Scientist: The binder covers a surface of the target, a macro domain-containing protein, that runs from helices bearing tyrosines and leucines to loops rich in lysine.

The target is: MIEERIKGDVFPYLMKKDNNFDAFVHGCNCFCTMGKGIAPLVKKHFYAAYEADLLTEKGDRSKLGDYTWAWFNEYKLEIINAYTQYDYRKAYGDTDINVSYHAIREVFRKLNKDYRGCRFAIPKIGAGLAGGDWELIEKIINEETPHLHITLFYLED

The starting two-helix minibinder is: MFTKEQLLEAAIEDFEDSVEQSIDDFKNALKAGKDPEEALEEFLEDLEAVKEDLENEVKHVLSM

Folding the sequences together gives this model.
């Protein structure tokens, strides 16, 4: 569950040998693009995570609720690409949100099992550009992750 | 393993997609009644960030 909340940039907390984290999770689309939001920073600082995403099929909707990952031995850190939305694009005048709440539930249920007892750092996954309701997303994450120790990093109140 | 050529093509695709999204954000801001000078300033700042991301990515790929 989310046990701590830190206002600040997550990357300095991750990019040191004595960090307090085993994994960092960020939300991904299913089209292998890391061009907006937090994704360019993941690509910049953790390029192997972007390569792991590129190994998947572009536009494969079956990735929703699943994840890929890359291990960074320098930081003893897993970077997790969580497939929480299908497309990254919005048509002009489109008001639909891109995030899938079902995919968020599925991926965190898997992570709770696969990373039992691990310390996680997350941003506000599915909020912002993806258009999701963070209060609902946070509730879903807490329901699905009783075995994870999650710290939320956020920039704005 | 990806070749440098494959990674450069992926970088160009990400750049093209990011520019297209920035254009759409600018159009949507104008449709929503945002002050045109503010909307333009934000659009140009966004394009500068997209350009810097491409430059950093290409430099990284070429150094691999």

Colleague: Every structure and effect on binding here is computed, not measured.

Scientist: Binder Ser22 hydrogen-bonds to target Lys36, and binder Asp24 grazes target Lys90. With threonine in place of Ser22 and serine in place of Asp24, would binding suffer?

Colleague: Yes, predicted binding suffers greatly. No reliable arrangement emerges to explain why, and the start remains the running best.

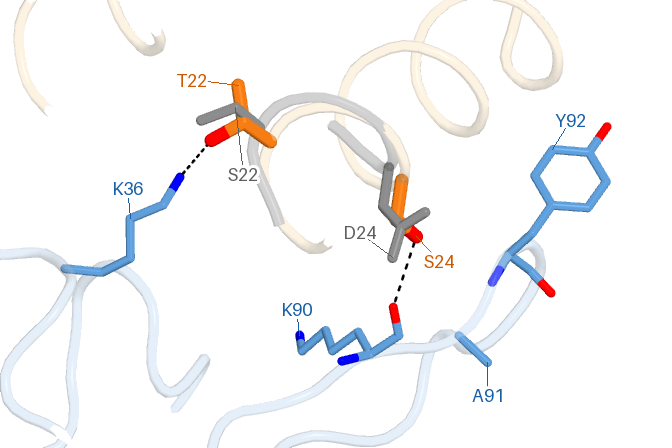
Binder Thr22 and Ser24 near target Lys36 and Lys90, with old side chains gray, new ones orange and target residues blue. Dashes in these pictures mark polar contacts in a single prediction; some don't hold up in repeat predictions, and the text doesn't count them.

Scientist: Binder Asp17, Gln21, Asn28 and Glu57 touch target Tyr88, Lys36, Tyr92 and Lys43, respectively. How do asparagine, glutamate, phenylalanine and histidine in their places affect recognition?

Colleague: Predicted recognition improves, and all four carry forward. Binder His57 trades a salt bridge for hydrogen bonds to target Lys43 and Tyr47, and packs against both and Tyr50. Binder Phe28 lies against target Tyr92. Rings may suit these tyrosines, though no replacement is isolated.

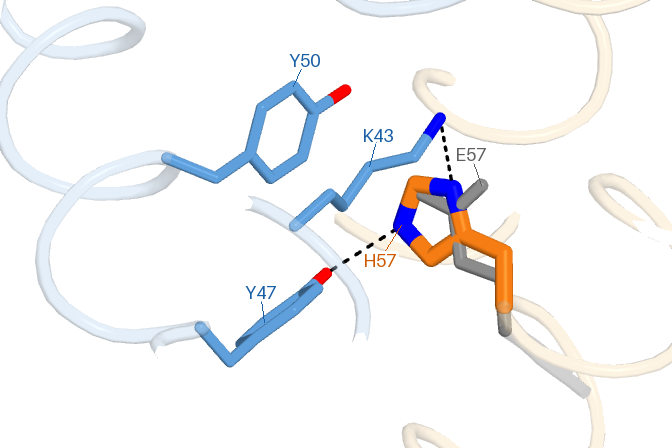
Histidine in place of binder Glu57, with target Lys43, Tyr47 and Tyr50.

Scientist: Binder Glu21, Ser22 and Asp46 border target Lys36, while binder Met64 rests on target Tyr47. Would methionine, arginine, leucine and glutamine in their places help or hurt?

Colleague: Hurt, badly, in the prediction. Binder Arg22 brings positive charge beside target Lys36, probably repelling it, while binder Leu46 and Gln64 find no lasting partners.

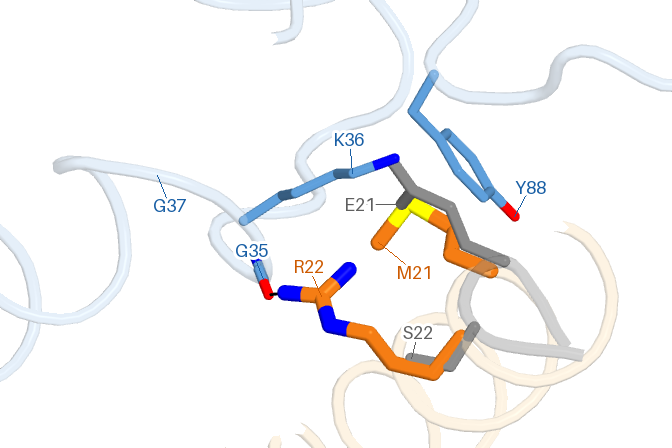
Binder replacements Met21 and Arg22, with target Gly35, Lys36 and Tyr88.

Scientist: Binder Phe2 covers target Leu54 and Leu55, and binder Ser18 hydrogen-bonds to target Gly35's backbone. Tell me what leucine in place of Phe2 and threonine in place of Ser18 do to affinity.

Colleague: They leave predicted affinity about unchanged, so neither is kept. The leucine covers the same greasy patch plus target Glu51, while the threonine loses the hydrogen bond but nestles against target Gly35 and Lys36. Similar chemistry seems tolerated.

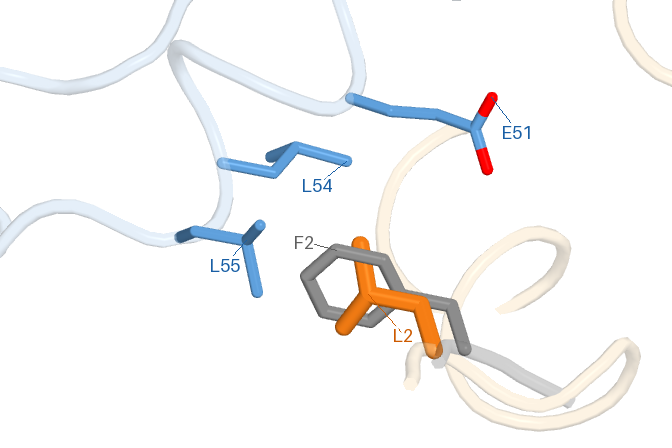
Leucine in place of binder Phe2, with target Glu51, Leu54 and Leu55.

Scientist: Binder Asp14 forms a salt bridge with target Lys43 and a hydrogen bond with Tyr50; binder Glu21 grazes target Lys36 and Tyr88. Is glutamine in place of both bad news?

Colleague: Yes, modelled binding falls steeply, with no dependable complex. The starting binder accommodates Gln21, so the lost charge at position 14 is the likelier cause.

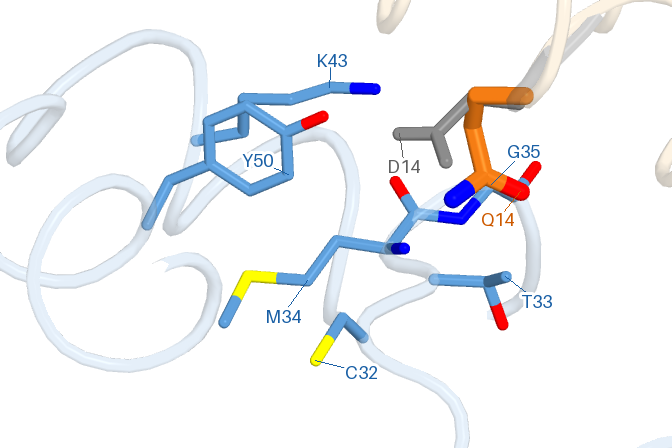
Glutamine in place of binder Asp14, overlaid on the earlier pose beside target Lys43 and Tyr50.

Scientist: Take tyrosine in place of binder Phe2, glycine in place of Lys27 and Asp53, and arginine in place of Met64. Lys27 has no firm partner, but Asp53 meets target Pro40 and Lys43. Does binding survive intact?

Colleague: No, it is predicted to weaken sharply, and the binder's placement is uncertain. Glycines may loosen both helices, besides removing a salt bridge.

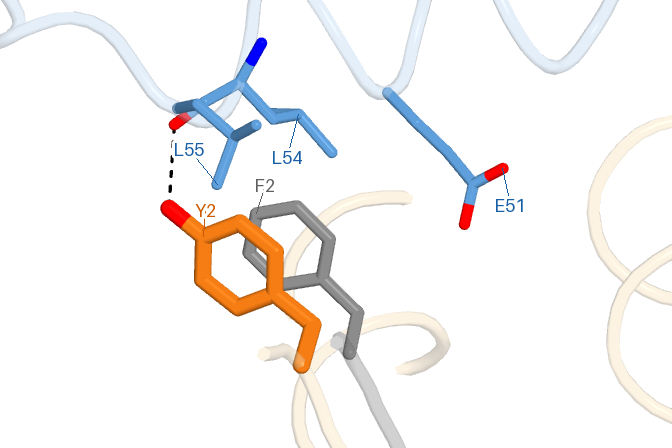
Tyrosine in place of binder Phe2, with target Leu54 and Leu55.

Scientist: Binder Asp24 touches target Tyr92. With glutamate in its place, leucine in place of Phe2, and arginine in place of Glu21 and Met64, would binding suffer?

Colleague: Yes, computed binding suffers greatly, despite a salt bridge from binder Arg64 to target Glu51. Binder Glu24 loses target Tyr92, and binder Arg21 lies against target Lys36, plausibly an unfavorable meeting of like charges.

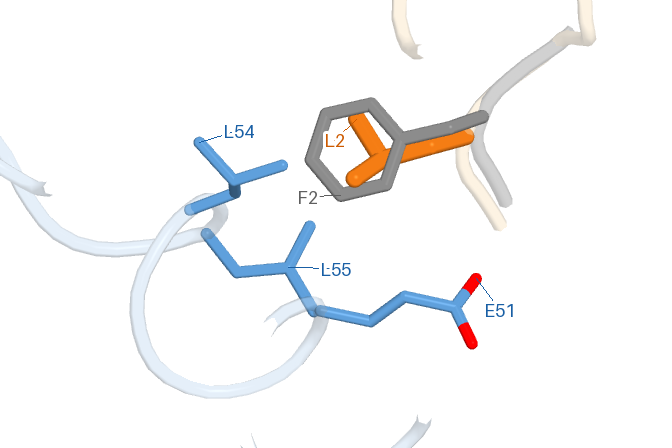
Leucine in place of binder Phe2, beside target Glu51, Leu54 and Leu55.

Scientist: Help me understand the effect of phenylalanine in place of binder Ser18, beside target Gly35, again with glutamate in place of binder Asp24.

Colleague: Predicted recognition suffers. The ring presses against target Thr33, Met34 and Gly35, while hydrogen bonds to target Tyr88 and Lys36 disappear. Its bulk may displace neighbors, though binder Glu24 also holds target Tyr92 only faintly.

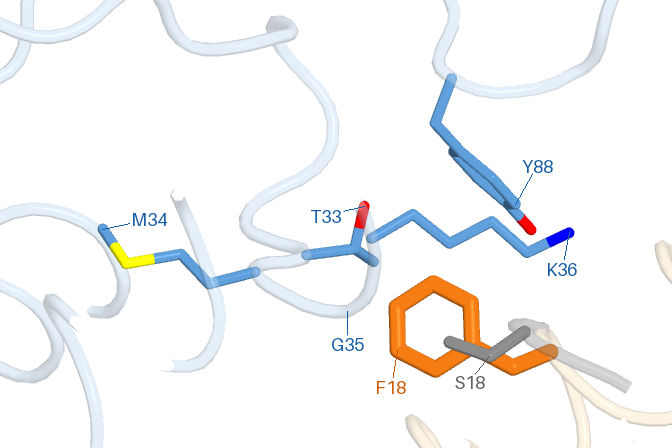
Phenylalanine in place of binder Ser18, with target Thr33, Met34 and Gly35.

Scientist: Binder Asp25 pairs with target Lys90, and binder His60 rests on target Tyr47. Would glycine and phenylalanine in their places, with tryptophan in place of binder Phe2 and tyrosine in place of Glu21, help or hurt?

Colleague: Hurt, severely, with no convincing complex predicted. Losing a salt bridge while adding bulky rings could explain it.

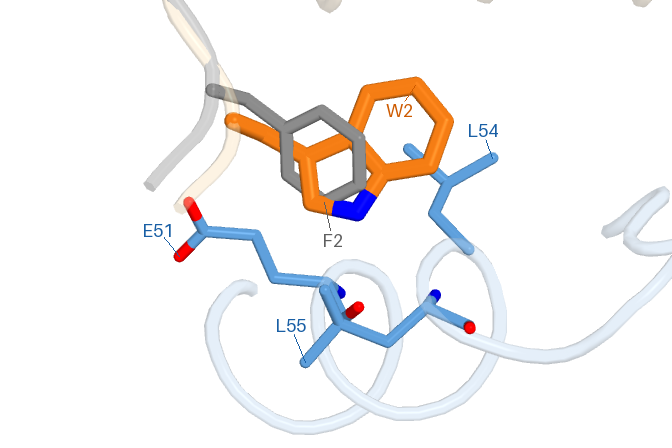
Tryptophan in place of binder Phe2, overlaid on the earlier pose beside target Leu54 and Leu55.

Scientist: Binder Ala10, Asn17, Asp24 and Asp53 meet target Leu54, Tyr88, Tyr92 and Lys43. What do arginine, aspartate, leucine and asparagine in their places do to affinity?

Colleague: They lower predicted affinity greatly, leaving the docking unresolved. Arginine may suit the greasy patch poorly, and asparagine cannot keep the salt bridge to target Lys43.

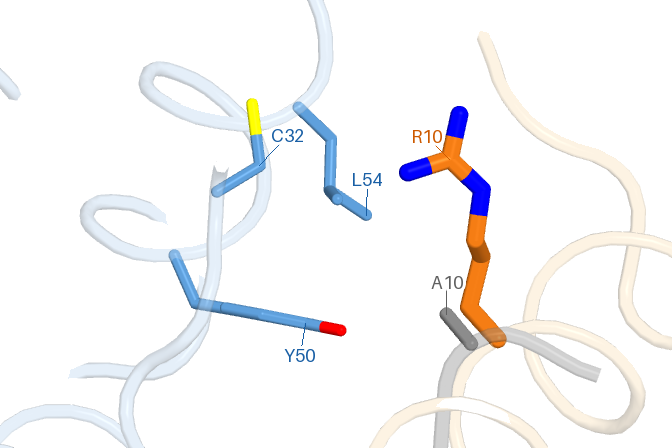
Arginine in place of binder Ala10, with target Tyr50 and Leu54.

Scientist: Binder Asn17 hydrogen-bonds to target Tyr88. Is glutamine in its place bad news, with glycine in place of binder Phe2 at the leucine patch?

Colleague: Yes, expected binding suffers. The glutamine hydrogen-bonds to target Thr33 instead, and the glycine lets go of target Leu54 and Leu55, probably sacrificing hydrophobic burial.

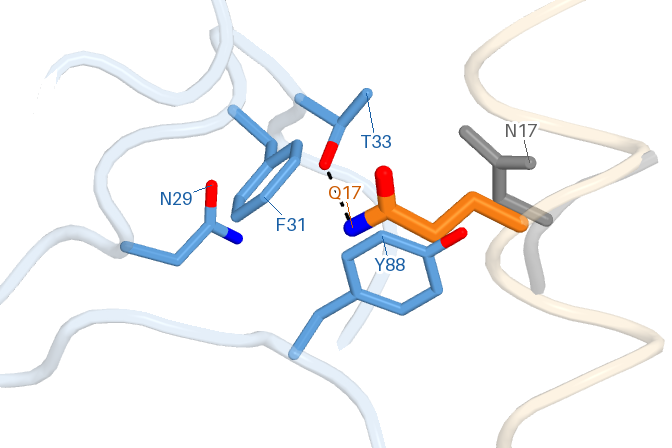
Glutamine in place of binder Asn17, with target Thr33 and Tyr88.

Scientist: Binder Glu21 and Ser22 border target Lys36, binder Phe28 meets target Tyr92, and binder Val61 brushes target Tyr47. Does binding survive glutamine, tyrosine, leucine and tryptophan in their places?

Colleague: No, modelled binding weakens drastically. Crowding at binder positions 22 and 61 is possible, but there is no trustworthy structure to show it.

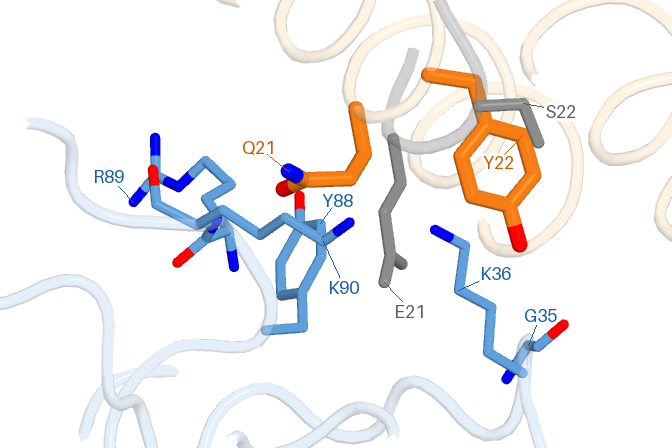
Binder replacements Gln21 and Tyr22, with target Lys36 and Tyr88.

Scientist: With serine in place of binder Asp24, at target Tyr92, and asparagine in place of binder His57, at target Lys43, Tyr47 and Tyr50, would binding suffer?

Colleague: Yes, in the prediction. Binder Asn57 keeps only target Lys43, and binder Ser24 and Phe28 both miss target Tyr92. Lost tyrosine packing is a likely cost.

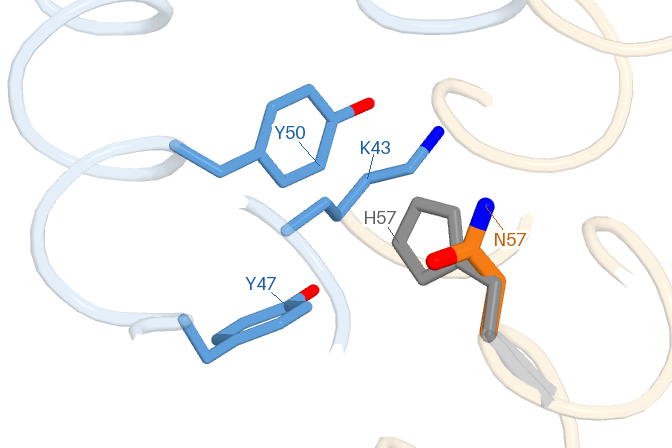
Asparagine in place of binder His57, with target Lys43, Tyr47 and Tyr50.

Scientist: How does recognition respond to tyrosine in place of binder Ala10, on target Leu54, and asparagine in place of binder Asp46, which skims target Lys36?

Colleague: Computed recognition suffers. The tyrosine gains no new partner, and the asparagine has no stable one. Extra bulk or lost charge could be responsible.

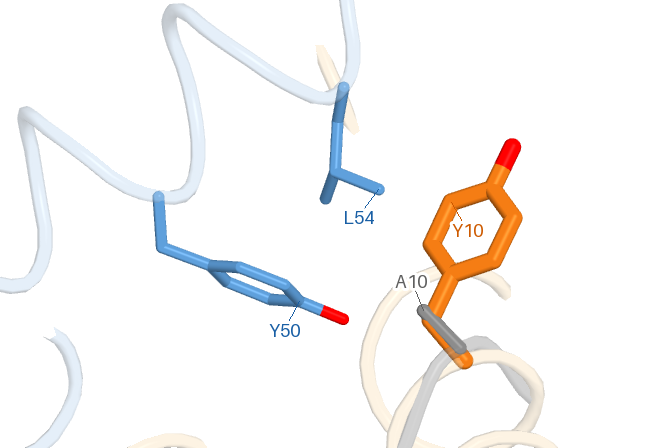
Tyrosine in place of binder Ala10, with target Tyr50 and Leu54.

Scientist: Binder Leu7 leans on target Tyr47. Would lysine in its place help or hurt, alongside tyrosine, glutamine and phenylalanine in place of binder Phe2, Asn17 and Asp53?

Colleague: Hurt, greatly, with no settled fit predicted. Adding charge at a greasy contact and removing an acid from beside target Lys43 are both suspects.

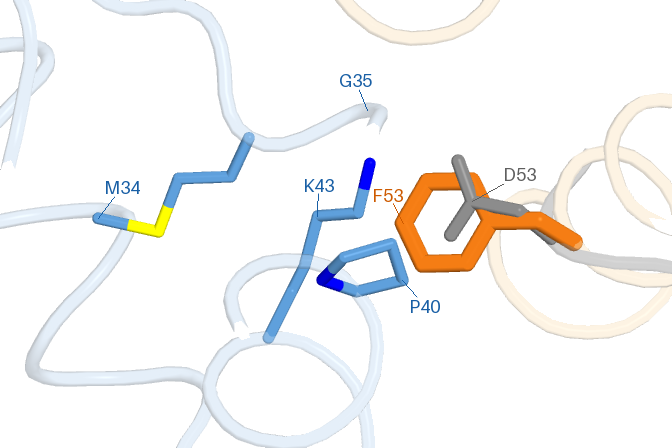
Phenylalanine in place of binder Asp53, overlaid on the earlier pose beside target Pro40 and Lys43.

Scientist: In the running best, binder Ser22 and Asp24 touch target Lys36 and Tyr92. Tell me what threonine in place of Ser22 and serine in place of Asp24 do to affinity here.

Colleague: They raise predicted affinity, and both carry forward. Binder Thr22 keeps the hydrogen bond to target Lys36, while binder Ser24 and Asp14 gain ones to the backbones of target Lys90 and Met34. This same pair badly hurts the starting design's predicted binding, so its effect depends on the surrounding sequence.

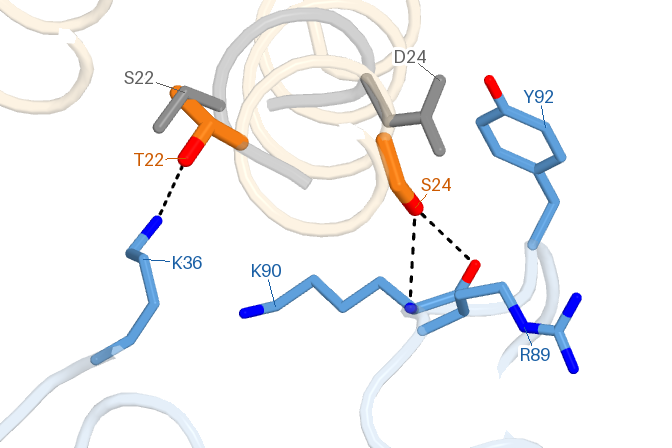
Binder replacements Thr22 and Ser24, with target Lys36, Arg89 and Lys90.

Scientist: Binder Ser18, Phe28, Lys31 and His60 now touch target Gly35, Lys90, Tyr92 and Tyr47. Are aspartate, glutamate, glutamate and arginine in their places bad news?

Colleague: Yes, predicted binding drops steeply, without a credible arrangement. These positions may need packing more than charge, even near a basic loop.

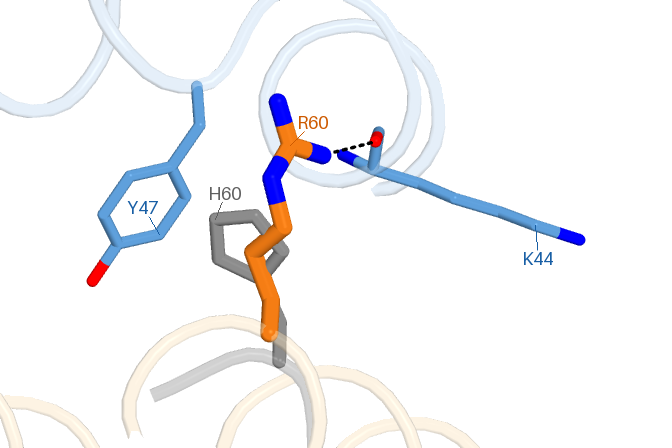
Arginine in place of binder His60, with target Lys44 and Tyr47.

Scientist: Binder Leu7 and Val61 brush target Tyr47, binder Ala10 meets target Leu54, and binder Asp25 bridges target Lys36 and Lys90. Does binding survive isoleucine in place of Leu7 and Ala10, threonine in place of Asp25, and leucine in place of Val61?

Colleague: No, it is expected to weaken greatly, and the contacts are uncertain. Threonine cannot form those salt bridges, and beta-branched side chains may strain the first helix.

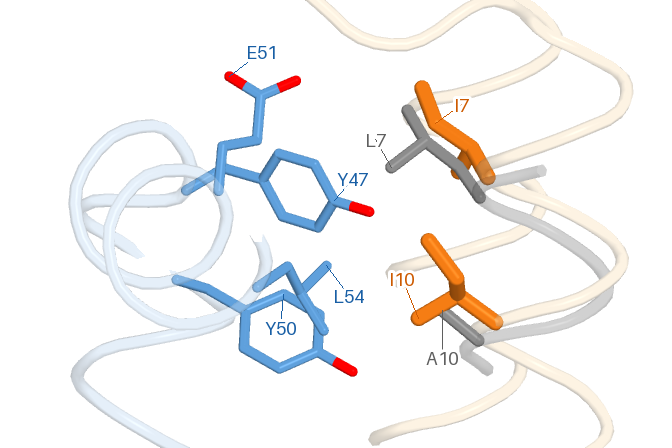
Isoleucine in place of binder Leu7 and Ala10, with target Tyr47 and Leu54.

Scientist: Binder Ser18 and Lys31 touch target Gly35 and Tyr92, while binder Ala32 and Lys51 have no regular partners. With threonine, arginine, lysine and alanine in their places, would binding suffer?

Colleague: No, predicted binding actually improves, and all four are kept. Binder Thr18 adds packing against target Lys36, and binder Arg31 stays on target Tyr92, though hydrogen bonds to target Lys36 and Lys43 disappear. The contacts don't clearly explain the gain.

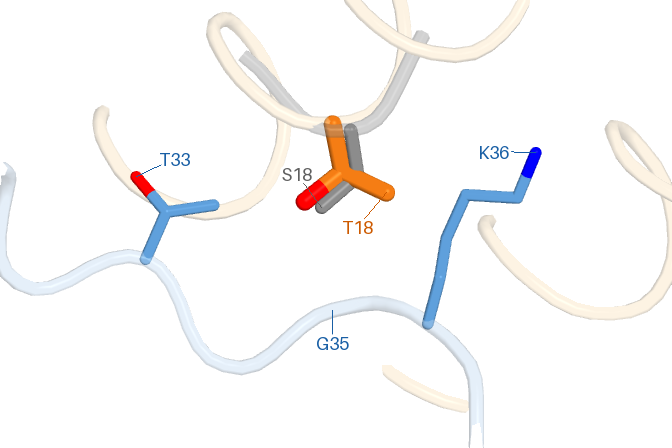
Threonine in place of binder Ser18, with target Thr33, Gly35 and Lys36.

Scientist: Which design is best overall?

Colleague: That one, with a confidently modelled interface and far better predicted binding than the start: MFTKEQLLEAAIEDFENTVEETISDFKFALRKGKDPEEALEEFLEDLEAVAEDLENHVKHVLSM

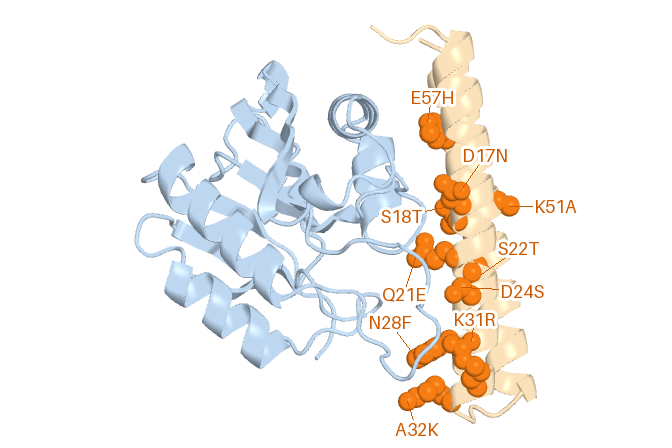
The final complex, with the target pale blue, the binder pale orange and side chains that differ from the start as orange spheres.

Scientist: What does this target want from a binder?

Colleague: The predictions favor acids facing its basic residues: binder Asp14 and Asp53 at target Lys43, binder Asp25 and Asp46 at target Lys36, and binder Glu13 and Glu20 at target Lys58 and Arg89. The leucine patch suits phenylalanine or leucine at binder position 2 and small alanine at 10. Binder His57, His60 and Met64 gather around target Tyr47. Along the target's loops, compact polar side chains are favored at binder positions 17, 18, 22 and 24, with Phe28 and Arg31 supplying packing.

The warnings are less certain, because the replacements come in groups. The predictions argue against positive charge beside target Lys36, bulky rings at binder positions 10, 18 and 22, glycine within the helices, and removing the acids that pair with the target's lysines.